Interviewer: The target is 2-amino-4-hydroxy-6-hydroxymethyldihydropteridine diphosphokinase, from the Terrabacteria group.

Its sequence is: MLVGLGSNVGDRLAHLREAVDGLRSVLRHIEVSHVYETSPVGVLTQPTFLNAAVRGETTEGPQRLFCWAKSLEFAAGRRPGPRLGPRQLDLDIIAFGDLVVATPRLHIPHAAFAERGFVLAPLADLAPDLVLPGAEATVSTLARQVGHAGIERAYPPESLSAPG

The starting minibinder is: DEKEERKEIIKNAIEELKEWWRESDGDDEEDFNFLLASFVKIFRRRGQSRWFFEYAKEYLEENDDDDEEARKLIKSLIKLLKQ

Computed backbone of the complex, before any changes:
Amino acid sequence: MLVGLGSNVGDRLAHLREAVDGLRSVLRHIEVSHVYETSPVGVLTQPTFLNAAVRGETTEGPQRLFCWAKSLEFAAGRRPGPRLGPRQLDLDIIAFGDLVVATPRLHIPHAAFAERGFVLAPLADLAPDLVLPGAEATVSTLARQVGHAGIERAYPPESLSAPG
Amino acid sequence: DEKEERKEIIKNAIEELKEWWRESDGDDEEDFNFLLASFVKIFRRRGQSRWFFEYAKEYLEENDDDDEEARKLIKSLIKLLKQ
């Protein structure tokens, strides 16, 4: 499965590290992408994001994993606000094998992933040849098609496994 | 300071949990219970249970009438943390 990570408030890198650490409780054989600095979507006056992705294996169902991800966001200090506003931590389930889920709270594959460079760039580090359900091309092809404007590599994967 | 930062984080988490419950129509009870249990597990693992108990004590002693949903959630989380 693939999880997208984002943060644009406070110590952004620390928030991503805490997210990866929290995901180790429910995912095995974790692989982490490069960390990218990206321009915000929506409220354009907000700070830039750090974005990354995680690949791993789980025995949990998609609903339980979604709840775990939400709990991590809440524990990071998520504040009520605009859907695309500043976030201490944002976790999105991008893919869960070949499953297609469409509930009021959960869409897998993540809606609009094929249009978002800040999602596709870190995914291409982990699964460049993957074709997600409903996609017309591989992750790497989609990433090239969307382009890299406002997306830059900032830190190596090891930065999210910092020994402390 | 750290105590005030922890209080704000916990306060915001309670508000998010309330909104989650309001947006559900009662058919999501199993998922909501798992969400609460997951939240407690994360707090426990990070050594933050003490901060939650301090927040909860102050909240339940001071706010006895305005937010029954928050009071119910706080009591549920206390129960889970003591398990």

Designer: All the structures here are modeled, so every effect on binding is a prediction, not a measurement.

Interviewer: The first step is F34E. The binder's F34, in helix 2, rests against target R64 and C67. Does the mutation undermine what the starting baseline does well?

Designer: Yes, predicted binding weakens. Glutamate forms a salt bridge with R64 but leaves C67, and binder L35 and F39 also lose some packing. The charge pair probably cannot replace the ring's nonpolar surface.

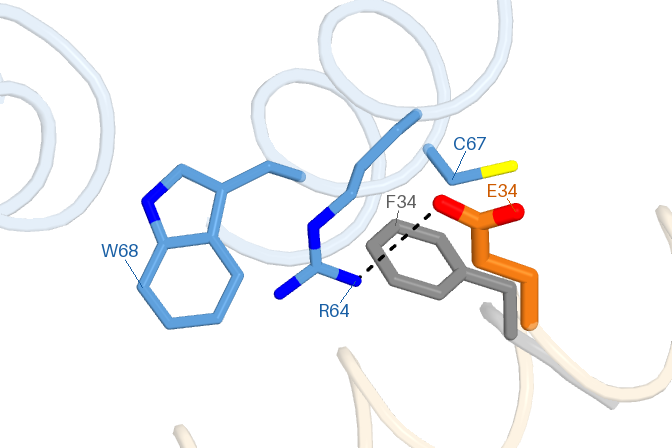
F34E beside target R64, C67 and W68, with the old side chain gray, the new one orange and target residues blue. Here and below, any dashes link polar atoms that lie close in one sampled model; some don't hold up in repeat predictions, and the text doesn't count them.

Interviewer: Is E8A, L17P, S24M and D31E together an improvement? Binder L17, in helix 1, contacts target F74, and D31, in helix 2, meets Q63. E8 and S24 only graze target R79 and R105.

Designer: No, it is predicted to be a long step backward, with no reliable binding pose. Proline may disrupt helix 1, though no mutation is isolated.

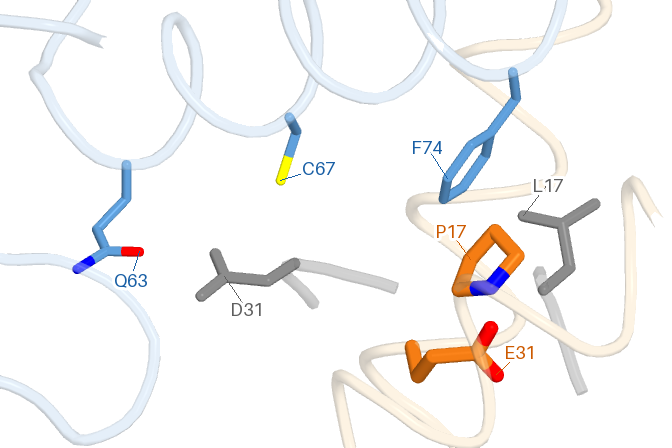
L17P and D31E overlaid on the baseline's pose, near target Q63, C67 and F74.

Interviewer: Binder L35, in helix 2, touches target C67, K70, S71 and F74. What would you anticipate from L35I?

Designer: Essentially no predicted change, so the baseline stands. Isoleucine gives up packing with K70 and S71 but keeps C67, F74 and a backbone hydrogen bond to S71. Either aliphatic shape seems adequate.

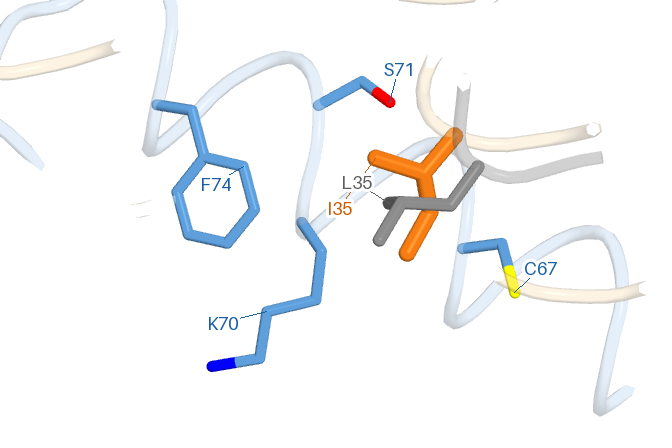
L35I beside target C67, K70, S71 and F74.

Interviewer: Do F34L, F39T, R45H and R46V undermine the baseline? In helix 2, F34 contacts target R64 and C67, F39 covers F74 and A75, R45 hydrogen-bonds to S25, and R46 brushes E18, L72 and A75.

Designer: No, the variant keeps pace in the predictions and is not adopted. Leucine preserves F34's contacts, threonine trades the ring's packing for a side-chain hydrogen bond to target S71, histidine bonds to D21, and valine only skims A75. Gains and losses may cancel.

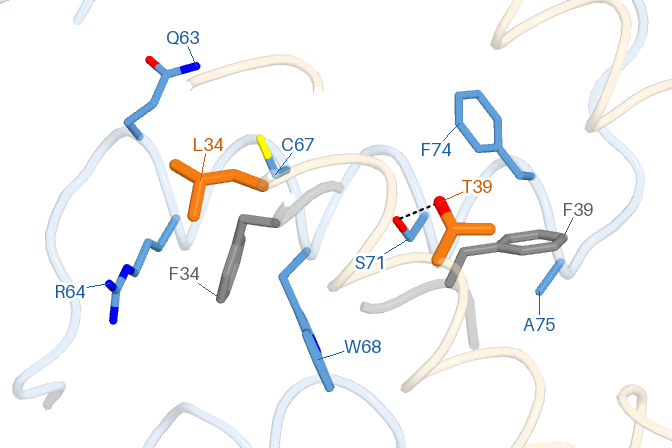
F34L and F39T near target R64, C67, S71, F74 and A75.

Interviewer: Binder S38, in helix 2, lies against target W68. Is S38T an improvement?

Designer: Yes, a predicted improvement, and it becomes the baseline. Threonine keeps W68 and hydrogen-bonds to target S71. Binder F34 now reaches W68 and R45 forms a salt bridge with target D21, although L35 slips off F74. The added methyl plausibly sits against the tryptophan and orients the hydroxyl.

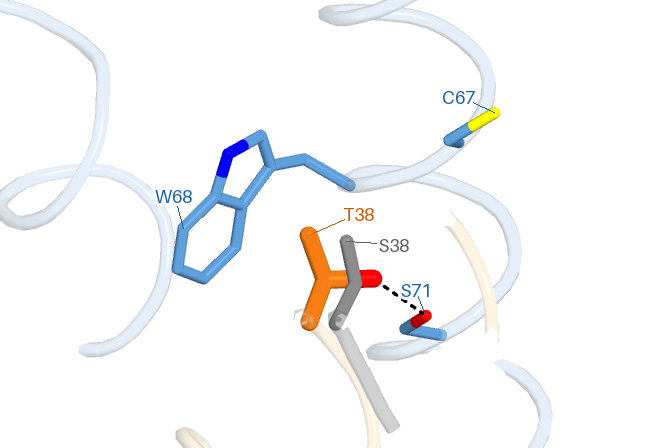
S38T beside target C67, W68 and S71.

Interviewer: What would you expect from I9R, L17M, E19Q and D31E? In helix 1, I9 touches target G77, L17 touches F74, and E19 has no lasting contact. D31 now just skims target Q63 and C67.

Designer: Stronger predicted binding, so all four carry forward. Arginine keeps G77 and hydrogen-bonds to the backbone of target A75, methionine stays on F74, and E31 settles against C67. Q19 remains free. Binder L35 regains F74, while D28 loses a salt bridge to target R105. Longer side chains may reach the target better, but the credit belongs to the group.

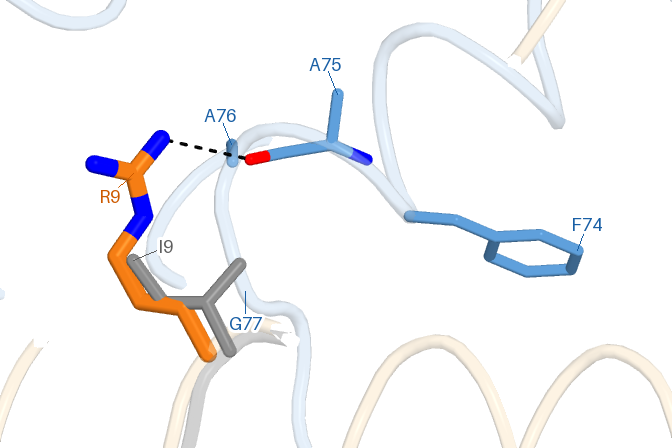
I9R beside target F74, A75, A76 and G77.

Interviewer: Binder E23, in helix 1, hardly reaches target R105. Does E23D undermine anything?

Designer: No, predicted binding holds level, and E23 stays. Aspartate is just as marginal, so shortening this acid probably matters little.

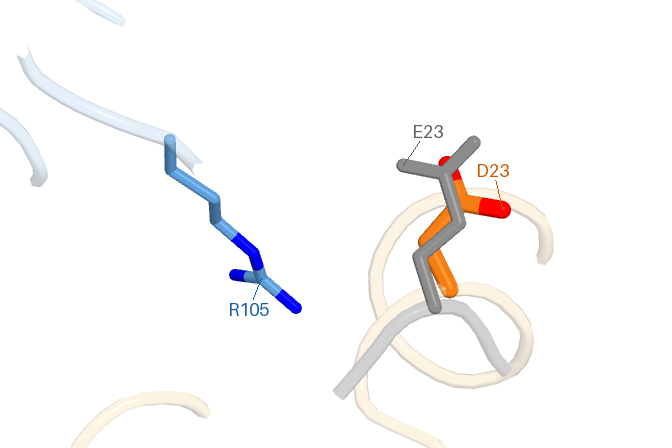
E23D near target R105.

Interviewer: Is E8R, E30R, F34R and I42M an improvement? Binder E8 has no stable contact, and E30 grazes target R64. In helix 2, F34 meets target R64, C67 and W68, and I42 meets W68, S71 and L72.

Designer: No, it is a major predicted setback, without a dependable pose. New arginines near target R64 could be repelled, and two hydrophobic contacts change at once, so the cause is unresolved.

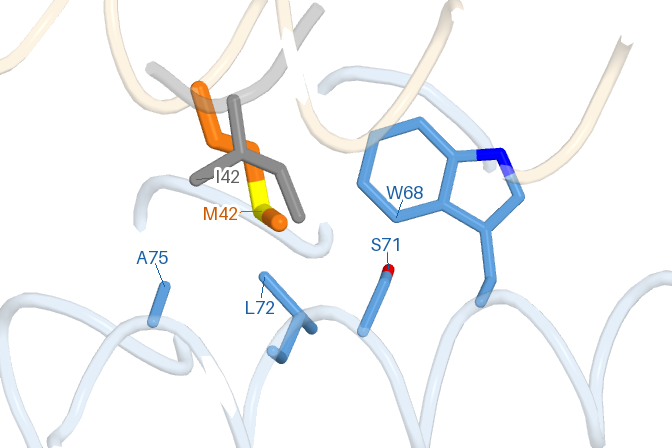
I42M beside target W68, S71, L72 and A75.

Interviewer: Binder R45, in helix 2, has its salt bridge with target D21 and a hydrogen bond to S25. What would you anticipate from R45Y?

Designer: A steep predicted decline. Tyrosine touches and hydrogen-bonds to D21, but loses the charge pairing and S25. This polar patch probably suits a flexible cation better than a bulky ring. The smaller histidine was tolerated earlier, though in combination and before the baseline had this salt bridge.

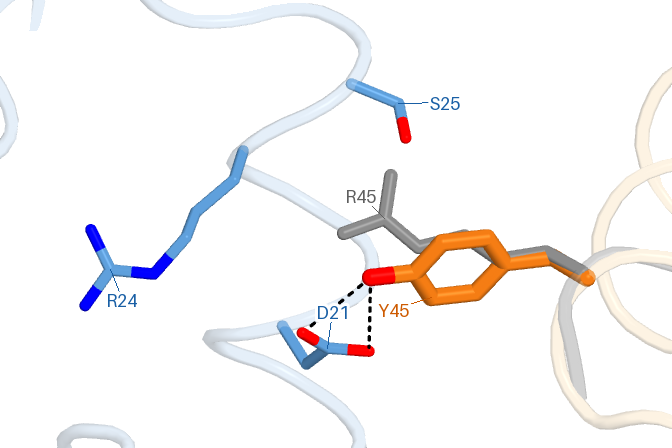
R45Y beside target D21, R24 and S25.

Interviewer: Binder W20, in helix 1, leans on target R105, with a backbone hydrogen bond between them. Does W20D undermine the baseline?

Designer: Yes, badly, in the predictions. Aspartate leaves R105, pairs with target K70 and touches F74. Binder E16 gains salt bridges with target R78 and R87, but R9, E31 and T38 all lose contacts. The broad indole probably helps seat both helices in a way that extra charge pairs cannot.

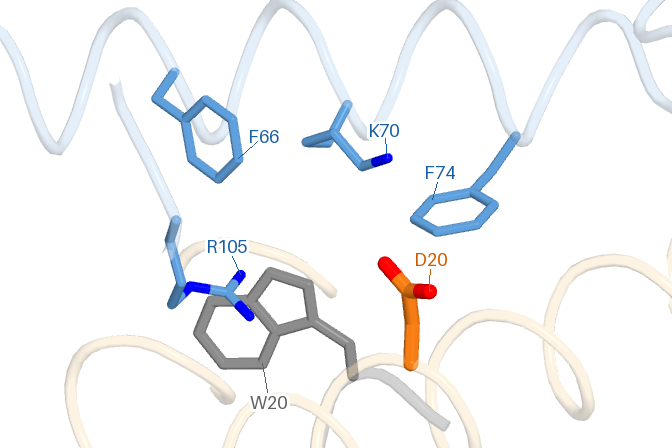
W20D among target F66, K70, F74 and R105.

Interviewer: Binder E16, in helix 1, sits against target F74. Is E16S an improvement?

Designer: Yes, the predictions favor it, and it joins the baseline. Serine keeps F74 and hydrogen-bonds to the backbone of target R78. Binder N12 now bonds to the backbone of target G77, and E15 reaches P80, though R45 loses its bond to S25. A smaller side chain likely lets the helix nestle against this loop.

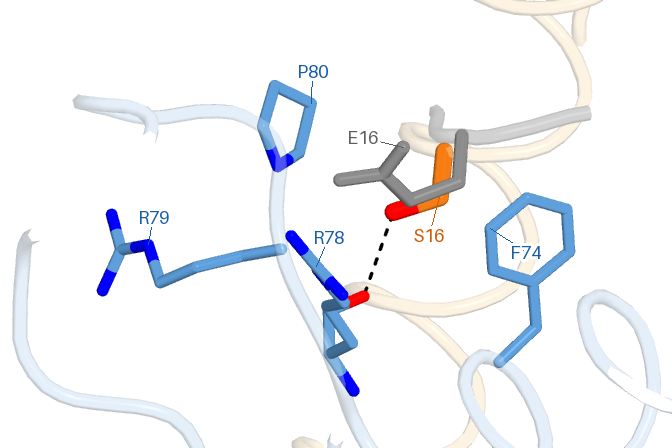
E16S beside target F74, R78, R79 and P80.

Interviewer: Binder S24, in helix 1, makes only glancing contact with target R105. What would you expect from S24N?

Designer: A decline in predicted binding. Asparagine touches and hydrogen-bonds to R105, but binder W20 loses its own bond there, and both W20 and L35 come off target K70. The new contact appears to displace more useful ones.

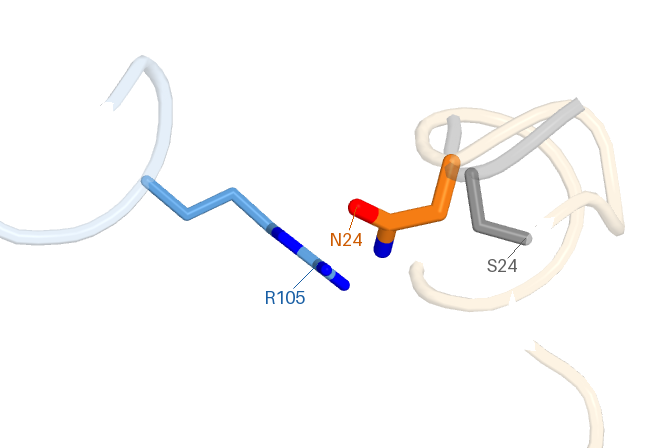
S24N beside target R105.

Interviewer: Do E31Q, F34N, K41A and R45Y undermine the baseline? Along helix 2, E31 touches target C67 and pairs with R105, F34 covers R64, C67 and W68, K41 rests on W68, and R45 pairs with D21.

Designer: Yes, predicted binding falls sharply, and no convincing pose emerges. R45Y was already costly alone, and removing another charge pair and the packing around W68 may compound that.

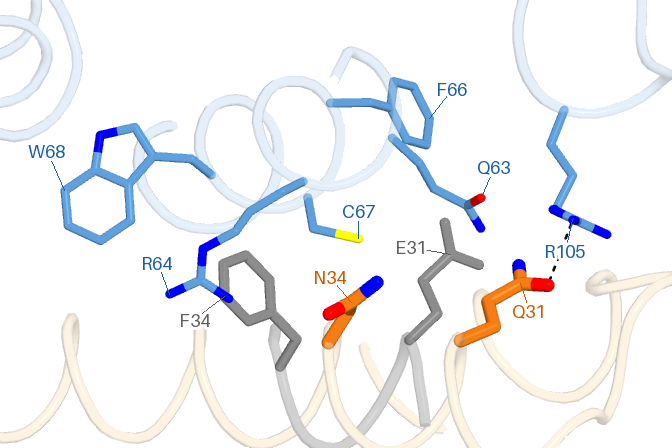
E31Q and F34N near target R64, C67, W68 and R105.

Interviewer: Binder I42 fits against target W68, S71 and L72. Is I42L an improvement?

Designer: No, it is a large predicted step backward, even though leucine touches the same residues. Binder E31 loses its salt bridge to target R105 and L35 leaves K70, while R45 regains S25. Different branching may shift the helix, but the contacts do not explain so large a drop.

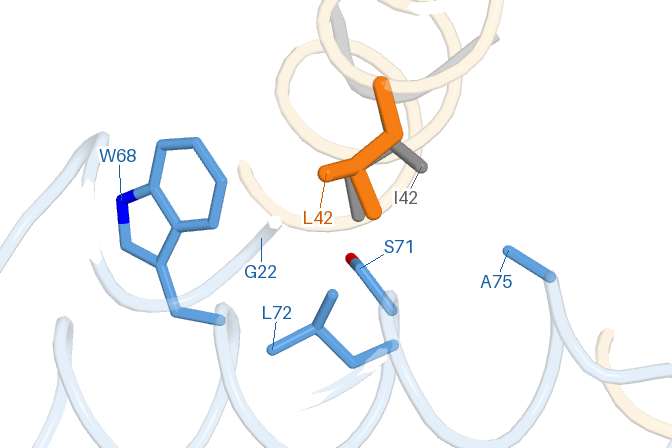
I42L beside target W68, S71, L72 and A75.

Interviewer: What would you anticipate from T38D, F39T, R45H and E68P? Binder T38 engages target W68 and S71, F39 covers F74 and A75, and R45 pairs with D21. Binder E68, in helix 4, has no regular target contact.

Designer: A heavy predicted decline. Aspartate pairs with target R64 but loses the hydrogen bond to S71, T39 disengages, and histidine offers D21 only a hydrogen bond. Binder A13, F34 and L35 also lose packing. F39T and R45H were tolerated in an earlier combination, which casts suspicion on the aspartate or the helix-straining proline without isolating either.

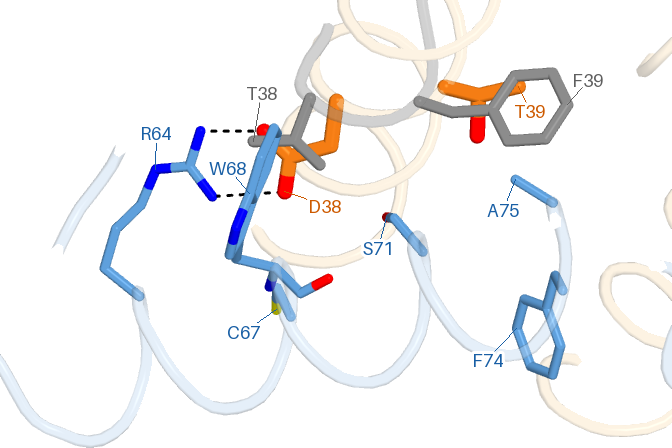
T38D and F39T near target R64, W68, S71, F74 and A75.

Interviewer: Do S16D, F34Y, T38G and K41W undermine the baseline? Binder S16 touches target F74 and bonds to R78's backbone. F34, T38 and K41 all meet target W68, with F34 also on R64 and C67, and T38 bonded to S71.

Designer: Yes, severely, according to the predictions. Aspartate swaps the backbone bond for a salt bridge with R78, and binder R9 and N12 lose their bonds to the target backbone. Tryptophan stays on W68, but tyrosine leaves it and glycine scarcely reaches it. Both regions seem to loosen, so no single mutation takes the blame.

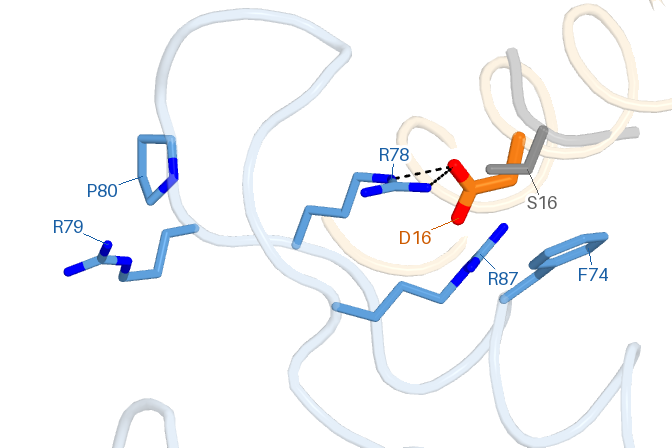
S16D beside target F74, R78, R79, P80 and R87.

Interviewer: Is R9E, N12S, F39W and I42T an improvement? Binder R9 pairs with target E18 and contacts A75 through G77, while N12 holds G77 and R79. F39 covers target F74 and A75, and I42 meets W68, S71 and L72.

Designer: No, it is predicted to be much worse, with no trustworthy pose. Glutamate could repel E18, and threonine removes nonpolar bulk at a sensitive position, but their effects cannot be separated.

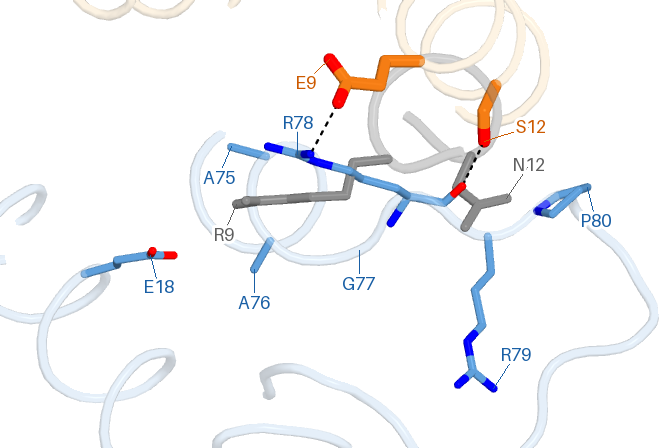
N12S and R9E near target E18, A75, G77 and R79.

Interviewer: Which design comes out best?

Designer: The baseline carrying I9R, E16S, L17M, E19Q, D31E and S38T. It is predicted to bind far better than the start, with a confidently modeled interface.

Its sequence is: DEKEERKERIKNAIESMKQWWRESDGDDEEEFNFLLATFVKIFRRRGQSRWFFEYAKEYLEENDDDDEEARKLIKSLIKLLKQ

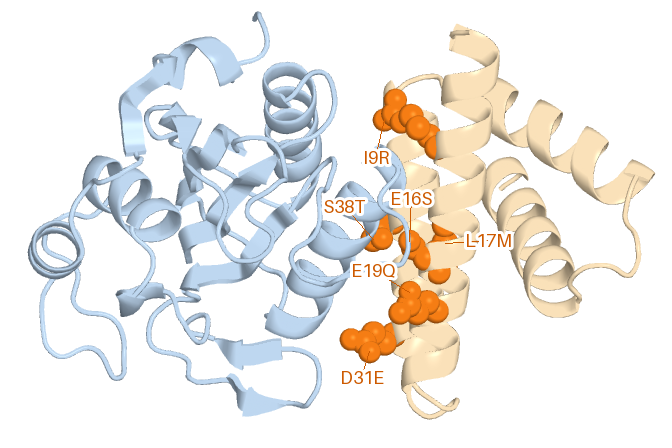
The final complex, with the target pale blue, the binder pale orange and side chains that differ from the start as orange spheres.

Interviewer: What does this target want from a binder?

Designer: The predictions favor nonpolar coverage of the target helix from R64 to A75. Binder F34, L35, F39 and I42 supply much of it, with A13 and M17 against target F74 and W20 spanning F66, K70 and R105. Position 35 accepts leucine or isoleucine, whereas 42 prefers isoleucine.

They also favor small hydroxyl side chains: T38 bonding to target S71, and S16 to the backbone of R78. Around the edge, binder R45 pairs with target D21. R9 and E31 pair with target E18 and R105, though their individual worth is untested.

The modeled results argue against trading F34 or W20 for an acid, putting tyrosine at 45, or crowding W20 with asparagine at 24. Helical prolines are suspect, though seen only in combinations. A new salt bridge or hydrogen bond is a poor bargain here when it costs the packing around it.